# Refining a minibinder against a Ger(x)C family spore germination protein

The surface covered by the binder was largely helical, with hydrophobic side chains in the middle and charged ones around the rim. It belonged to a Ger(x)C family spore germination C-terminal domain-containing protein from *Brevibacillus agri*, possibly a single domain of it.

Target sequence: MNWEQEITEKMNGSFDYVKRHQEVKTLRWINGTFLAGDEVIVKQLDKDKRPHFITMEVKGARSTVKTSVENGKPVITLLIRGEGNVAENSFDHRPTLEKIRKKEEQINHTLKHRAENLIAMMQKKYATDIFGFGEEFRRHQYAYWKAHKDEWDDLFAQAEIRVHVQTYLRRFGQFK

Starting binder, 64 residues: MSEEDEFVILLFKELVALLKRLIEKYNEAVENGASPDEIRSLARQARNMARGISKLAKKFLEAQ

Backbone model:
């Protein structure tokens, strides 16, 4: 076994642990309850199968929940916006705007996927709204909520979920 | 213990941390003389979180 293969295997194992914790922390993005200093960590493999990590240190984020009812079915649209700094050990000292936007797109895609997966687990396996979507329906779809509040978890399990993520990496002097 | 069980246990830790933060915000709002509407909103949020934790725990234990 060569040392490069062994290192890659150890990094992949470590990322599986980090990935699991990042997936749980996605709850903070869904609920808008992130903390200053929170990190979003995304794994990326290069052509040599070495892992690269994109780390965004969160400086601000918000979550907006939009509610509607379509054909008697609840529809939940989650709009996640975030801003942060790149906090990685990359040797790219002068990233172009295009490289920064590619990192943003990778973070957006990963965060969207994590949010969709967490919500889907709560819908399909547990039928339990831990996200407060029912309260948003009480506020903005009151007649529907009043008629269905005792069945909300079952309706949440059937709800259509739409997730949109937009993050922005801030610049600190050295970025173009 | 399965990978899913580990995930749900971590999720419980996160939900409990969120509930603690909501309770802290409630206490601060009371101490700072926040409006009755703000205090009631925080109390409702904390109650809803506690109910969600309880329901998830019930279903998790039933699956053991």
């Amino acid at each position: 076994m060569n040392w490069e293969q062994e290192i890659t295997e150890k990094m992949n194992g470590s990322f599986d642990y980090v990935k699991r914790h990042q997936e749980v922390k996605t709850l903070r993005w869904i609920n808008g309850t992130f903390l200053a200093g929170d990190e979003v960590i995304v794994k990326q493999l290069d052509k040599d199968k070495r892992p690269h990590f994109i780390t965004m240190e969160v400086k601000g984020a918000r979550s907006t929940v939009k509610t509607s009812v379509e054909n008697g079915k609840p529809v939940i649209t989650l709009l996640i916006r975030g801003e942060g700094n790149v906090a990685e050990n990359s040797f790219d000292h002068r990233p172009t705007l295009e490289k920064i936007r590619k990192k943003e797109e990778q973070i957006n895609h990963t965060l969207k996927h994590r949010a969709e997966n967490l919500i889907a687990m709560m819908q399909k396996k547990y039928a339990t709204d831990i996200f407060g979507f029912g309260e948003e329906f009480r506020r903005h779809q009151y007649a529907y909520w009043k008629a269905h509040k005792d069945e909300w978890d079952d309706l949440f399990a059937q709800a259509e979920i739409r997730v949109h993520v937009q993050t922005y990496l801030r610049r600190f002097g050295q970025f173009k | 213990m399965s990978e899913e069980d580990e995930f749900v246990i971590l999720l419980f830790k996160e939900l409990v941390a969120l509930l603690k933060r909501l309770i802290e915000k409630y206490n601060e709002a009371v101490e700072n003389g926040a409006s009755p509407d703000e205090i009631r909103s925080l109390a409702r949020q904390a109650r809803n979180m506690a109910r969600g934790i309880s329901k998830l725990a019930k279903k998790f234990l039933e699956a053991q």

The binder met this surface with two helices, and each step altered the current lead, the best design so far. All structures and effects below came from prediction rather than measurement, and real binding may differ.

## Helix 2 and its neighbors

Once histidine was put in place of Ser41 and alanine in place of Gly52, the predicted interaction with the target was strengthened. Ser41 had only grazed target Arg139, whereas histidine rested against it. Alanine added a methyl group against target Ile130, which glycine had hardly reached. Either substitution may have helped by filling space, and both entered the current lead.

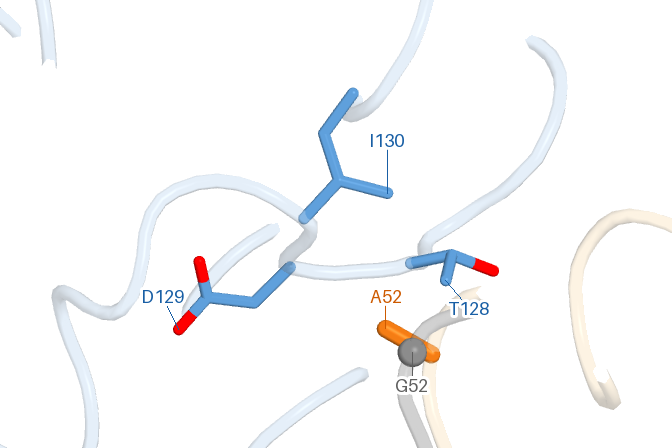
Alanine in place of Gly52 near target Thr128, Asp129 and Ile130, with the old side chain gray, the new one orange and target residues blue. Throughout, dashed lines are the polar contacts of just the one model drawn; a bond that most other predictions lack is treated as absent in the text.

In the variant with histidine in place of Leu18 and tyrosine in place of Arg44, the binder's modelled hold was unchanged, so the lead stayed. Histidine loosened the contact with target Thr33. Tyrosine gave up a salt bridge to target Glu135 but removed a positive charge beside target Arg138, effects that may have cancelled.

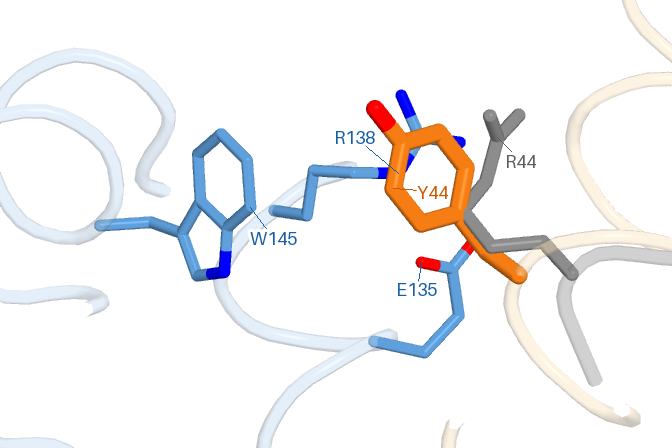
Tyrosine in place of Arg44, with target Glu135, Arg138 and Trp145.

## The hydrophobic center and its borders

The binder was next given phenylalanine in place of Leu10, valine in place of Leu11 and phenylalanine in place of Arg21. What followed for predicted binding was impairment. Phe10 spread more widely over the target, and Phe21 traded target Leu35 for Thr33. The shorter Val11 met target Val24 but lost Leu118, Met122 and Ile130, plausibly the main cost.

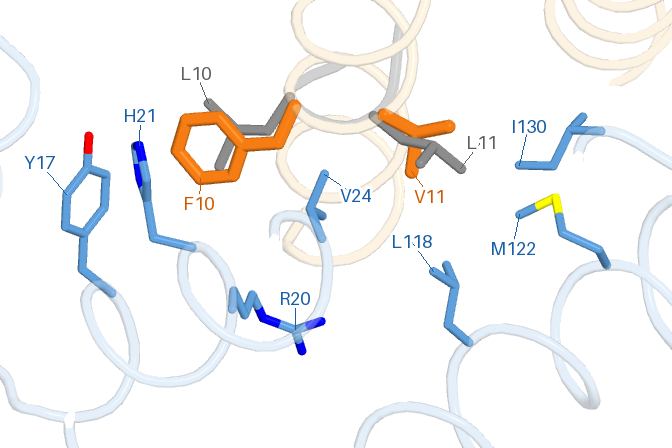
Valine in place of Leu11 and phenylalanine in place of Leu10, with target residues including Val24, Leu118, Met122 and Ile130.

As for glutamate in place of Arg21, valine in place of Leu56 and tryptophan in place of Phe60, the binder was expected to bind about as well as before. Glu21 turned a repulsion from target Arg28 into a salt bridge, but Val56 exchanged target Met122 for Thr128. Trp60, like phenylalanine, only brushed target Tyr126. None was kept.

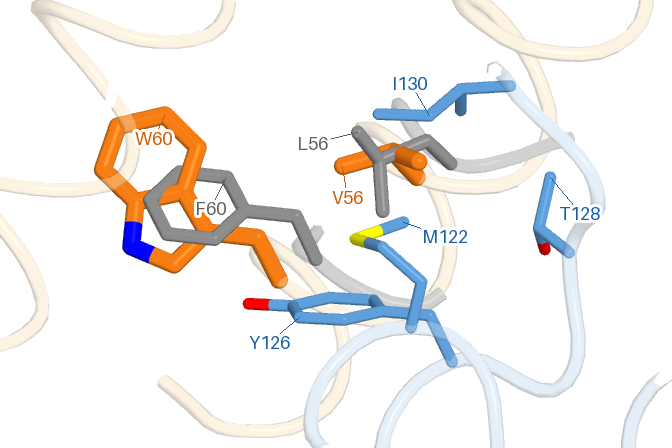
Valine in place of Leu56 and tryptophan in place of Phe60, with target Met122, Tyr126, Thr128 and Ile130.

Carrying phenylalanine in place of Leu10, methionine in place of Leu11 and proline in place of Arg21, the binder was greatly impaired in predicted binding. Phe10 added target Val24, but Met11 lost target Met122 and Ile130. Pro21 made no lasting contact and, lacking a backbone amide hydrogen, may have disturbed helix 1.

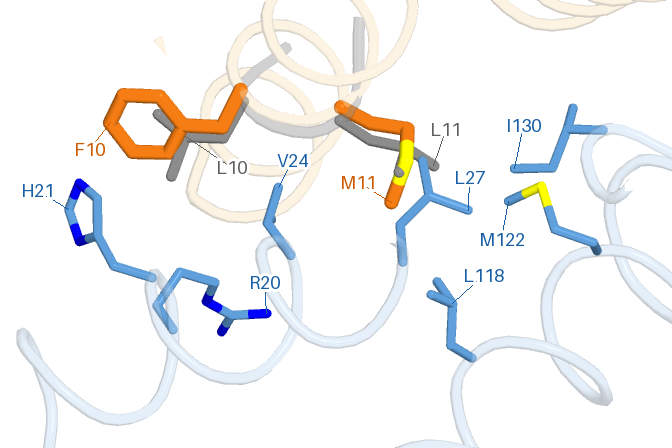
Methionine in place of Leu11 and phenylalanine in place of Leu10, with target residues including His21, Val24, Met122 and Ile130.

## The charged rim and the helix 1 face

For lysine in place of Glu6, aspartate in place of Arg40 and asparagine in place of Lys55, the bottom line was improved predicted binding. Asn55 exchanged a salt bridge to target Asp153 for a hydrogen bond to target Thr128. Asp40 brought a negative charge near target Arg138, and binder His41 gained a hydrogen bond to target Arg139. Lys6 lay against target Arg20, replacing a salt bridge with like charges, so the contacts explained the gain only partly. All three joined the current lead.

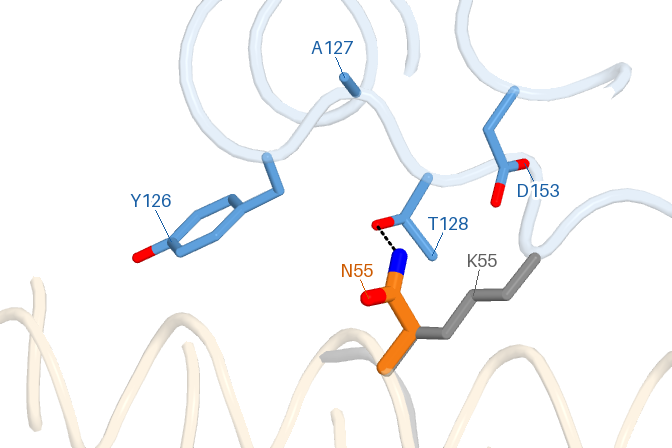
Asparagine in place of Lys55, with target Tyr126, Ala127, Thr128 and Asp153.

Once proline stood in place of Phe7, aspartate in place of Glu14 and glutamate in place of Asp40, the computed interaction was undermined. Phe7 had spanned target Arg20, Glu23, Val24, Leu118 and Met121, a patch proline scarcely reached. Asp14 kept the salt bridge to target Arg28 but lost the packing around it, while position 40 remained peripheral. Lost hydrophobic contact was the likely cause.

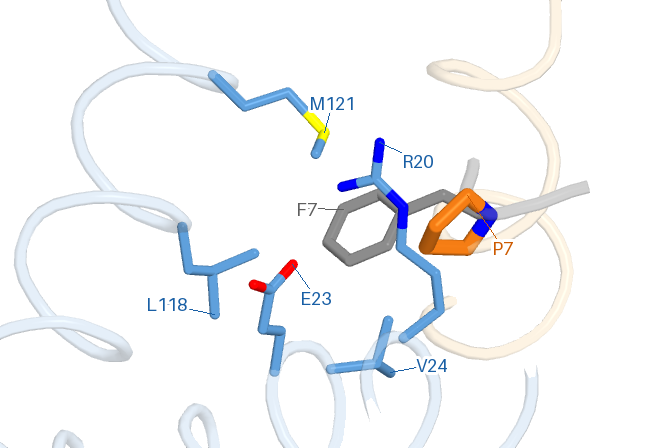
Proline in place of Phe7, with target Arg20, Glu23, Val24, Leu118 and Met121.

In the variant with methionine in place of Glu14, glutamine in place of Ala52 and glycine in place of Phe60, the predicted hold was far weaker. The binder could not be placed reliably, so its new contacts were unknown. Methionine could not have kept the salt bridge to target Arg28, and glutamine may have crowded target Ile130.

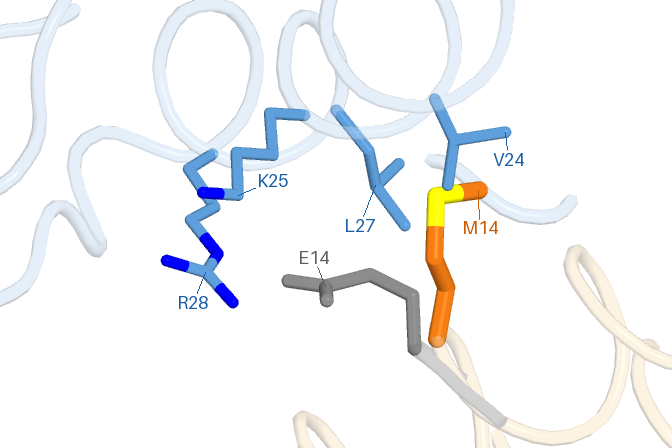
Methionine in place of Glu14, laid onto the earlier design's pose, with target Val24, Lys25, Leu27 and Arg28.

The binder then received glutamine in place of Leu18 and phenylalanine in place of Leu56, with no net effect on predicted binding. Gln18 added hydrogen bonds to target Asn31 and Thr33, and Phe56 reached target Ile130. Losses elsewhere, including the contact of binder Leu11 with target Met122, may have offset these gains. The lead stayed.

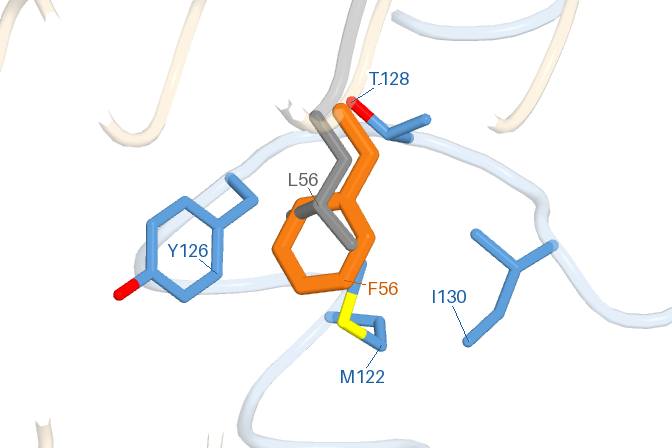
Phenylalanine in place of Leu56, with target Met122, Tyr126, Thr128 and Ile130.

As for lysine in place of Phe7 and histidine in place of Gln45, the binder ended up binding far worse in the model. Lys7 formed a salt bridge with target Glu23 but left target Val24, Leu118 and Met121. His45 lost only a faint contact with target Glu135. An ion pair was apparently a poor trade for nonpolar packing.

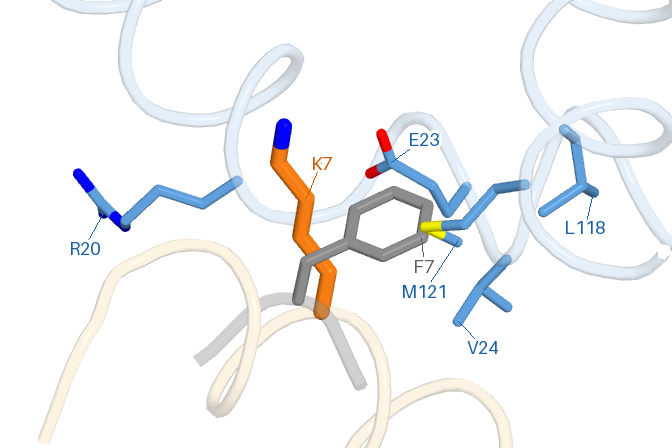
Lysine in place of Phe7, with target Arg20, Glu23, Val24, Leu118 and Met121.

Carrying isoleucine in place of Leu10, phenylalanine in place of Leu11 and lysine in place of His41, the binder was predicted to bind far worse than the current lead. Ile10 kept leucine's partners. Phe11 added target Val24 and Leu118, but binder Phe7 lost Leu118, suggesting crowding. Lys41 gave up hydrogen bonds to target Glu135 and Arg139 and set a positive charge beside the latter.

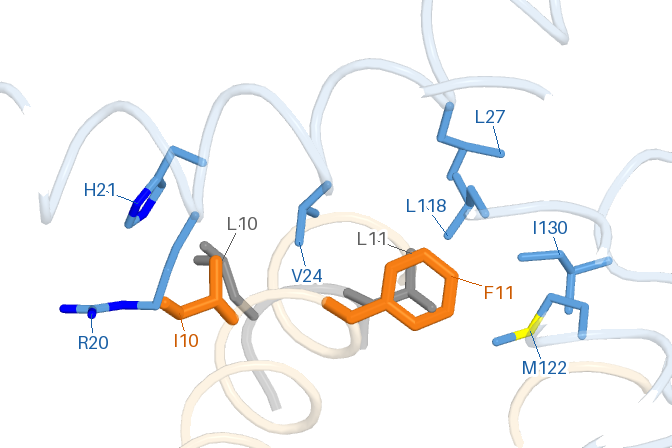
Phenylalanine in place of Leu11 and isoleucine in place of Leu10, with target residues including Val24, Leu118, Met122 and Ile130.

## Along helix 1 from its amino terminus

For leucine in place of Glu4 and asparagine in place of Arg21, the bottom line was that predicted binding was unaffected. Leu4 still lay against target Met121 and Lys125, without the salt bridge to Lys125 or the hydrogen bond to target Tyr126, so those bonds seemed dispensable. Asn21 lost only glancing contacts. Neither was kept.

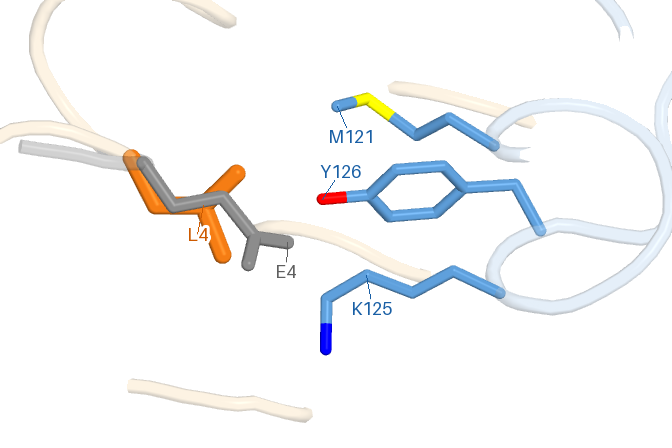
Leucine in place of Glu4, with target Met121, Lys125 and Tyr126.

Once lysine was put in place of Glu4 and leucine in place of Ala52, the modelled interaction was severely undermined. Lys4 lost the packing that both glutamate and leucine had provided and brought a like charge to target Lys125. Leu52 still met target Ile130, though its bulk may also have contributed.

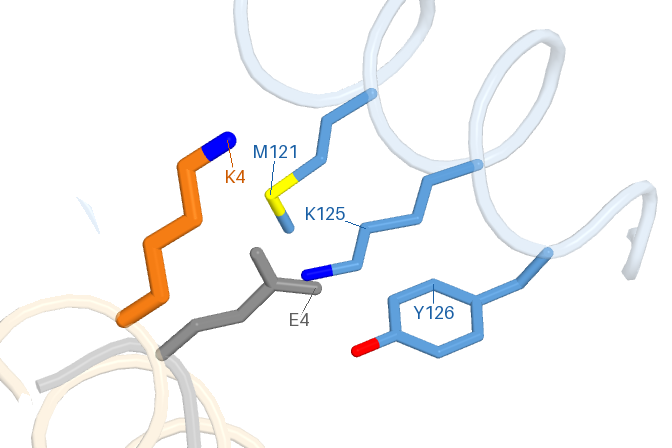
Lysine in place of Glu4, with target Met121, Lys125 and Tyr126.

In the variant with leucine in place of Phe7 and phenylalanine in place of Leu18, the predicted hold was unchanged, and the lead stayed. Leu7 retained target Glu23, Val24 and Met121, while Phe18 kept target Thr33 but lost Leu27. Position 7 thus appeared to need a sizable hydrophobic group, though not necessarily a ring.

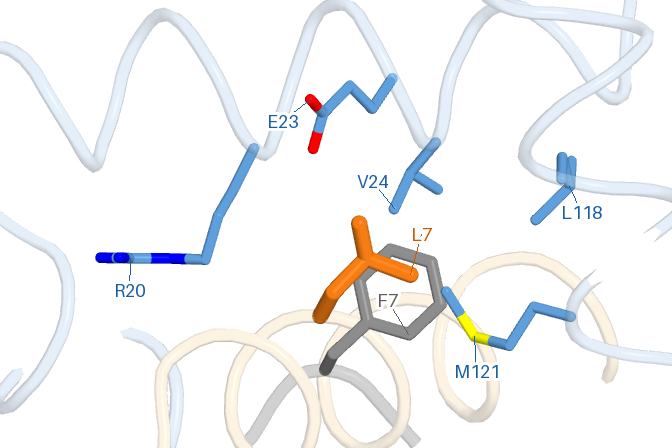
Leucine in place of Phe7, with target Arg20, Glu23, Val24, Leu118 and Met121.

## Across both helices

The binder was changed by isoleucine in place of Leu10, phenylalanine in place of Leu11 and lysine in place of Arg44. A large predicted impairment followed. Ile10 traded target Arg20 for Tyr17, Phe11 again widened its contacts, and Lys44 lost target Glu135. This pair at positions 10 and 11 had now fared badly with His41 present or absent, suggesting a poor fit despite the extra contact.

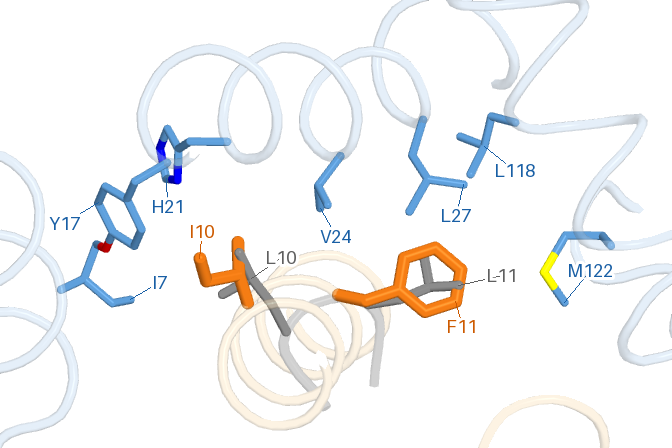
Phenylalanine in place of Leu11 and isoleucine in place of Leu10, with target residues including Tyr17, Val24, Leu27 and Met122.

As for methionine in place of Leu15 and leucine in place of Lys59, the binder was expected to bind worse. Met15 kept target Ile130 but lost Leu27. Leu59 still touched target Tyr126 but could not supply lysine's hydrogen bonds to the backbone of target Tyr126 and Ala127. Either loss could have mattered.

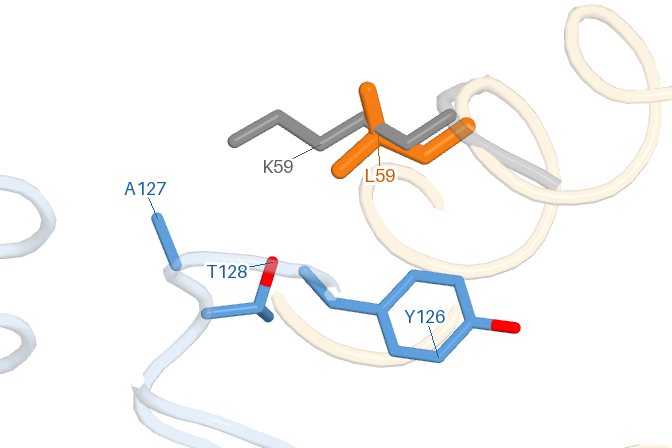
Leucine in place of Lys59, with target Tyr126, Ala127 and Thr128.

Carrying tryptophan in place of Glu14 and tyrosine in place of Lys59, the binder was greatly impaired in computed binding. Its pose shifted, and Trp14 left target Val24, Leu27 and Arg28 for target Glu4 and Val18. Tyr59 traded the backbone hydrogen bonds for a hydrogen bond to target Lys125. The large rings may not have fitted the original arrangement.

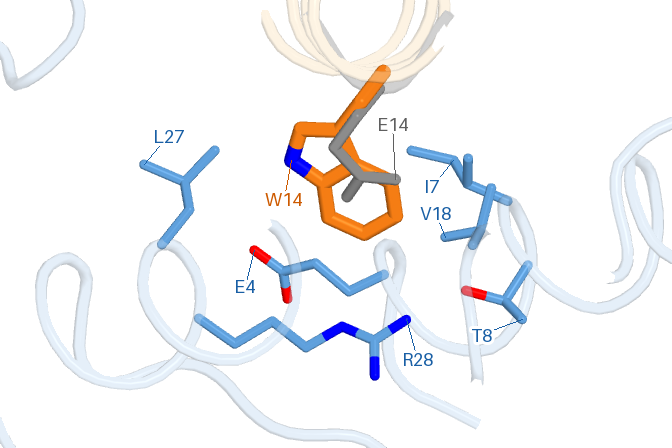
Tryptophan in place of Glu14, with the old binder laid onto the new pose and target residues including Glu4, Val18, Leu27 and Arg28.

For glycine in place of Glu3 and methionine in place of Asn48, the bottom line was poorer predicted binding. Met48 gained packing against target Gly134 and Glu135. Gly3 escaped a like charge at target Asp16 but lost the salt bridge to target Arg20 and may have loosened the helix.

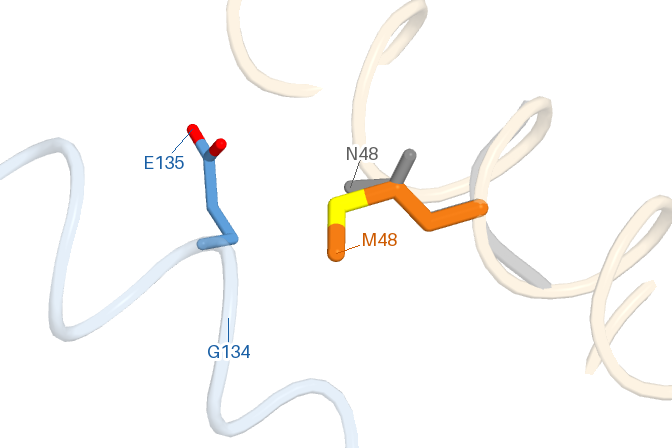
Methionine in place of Asn48, with target Gly134 and Glu135.

## The whole interface

The best design carried Lys6, Asp40, His41, Ala52 and Asn55. It was predicted to bind better than the start, with a confidently modelled interface.

Final sequence: MSEEDKFVILLFKELVALLKRLIEKYNEAVENGASPDEIDHLARQARNMARAISNLAKKFLEAQ

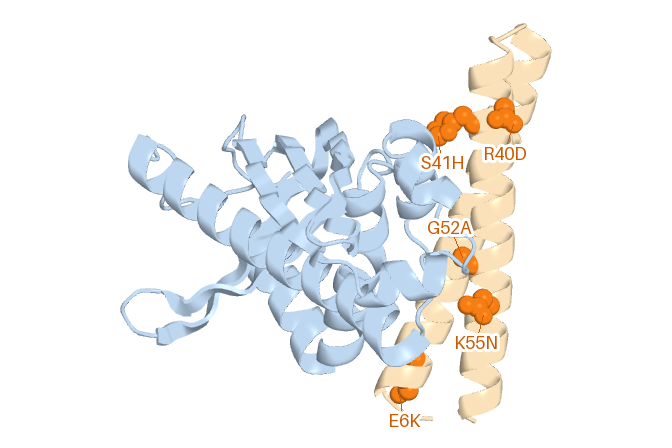
The final complex, with the target pale blue, the binder pale orange and side chains that differ from the start as orange spheres.

Because substitutions came in groups, the preferences at single positions are inferences. The predictions favored a hydrophobic core on helix 1: phenylalanine or leucine at binder position 7, and leucines at 10, 11 and 15, covering target Val24, Leu27, Leu118, Met121, Met122 and Ile130. On helix 2, they favored a small alanine at 52 against target Ile130 and a hydrophobic residue at 56 against target Tyr126.

Around that core, they favored binder Glu3 and Glu14 paired with target Arg20 and Arg28, respectively. They also favored hydrogen bonds from binder His41 to target Glu135 and Arg139, from Asn55 to target Thr128, and from Lys59 to the backbone of target Tyr126 and Ala127. Binder positions 18 and 21 accepted several side chains.

The predictions argued against proline in helix 1, lysine at binder positions 4, 7 or 41, bulky groups at 14 or 52, and replacing Leu10 and Leu11 together, even when that added contacts.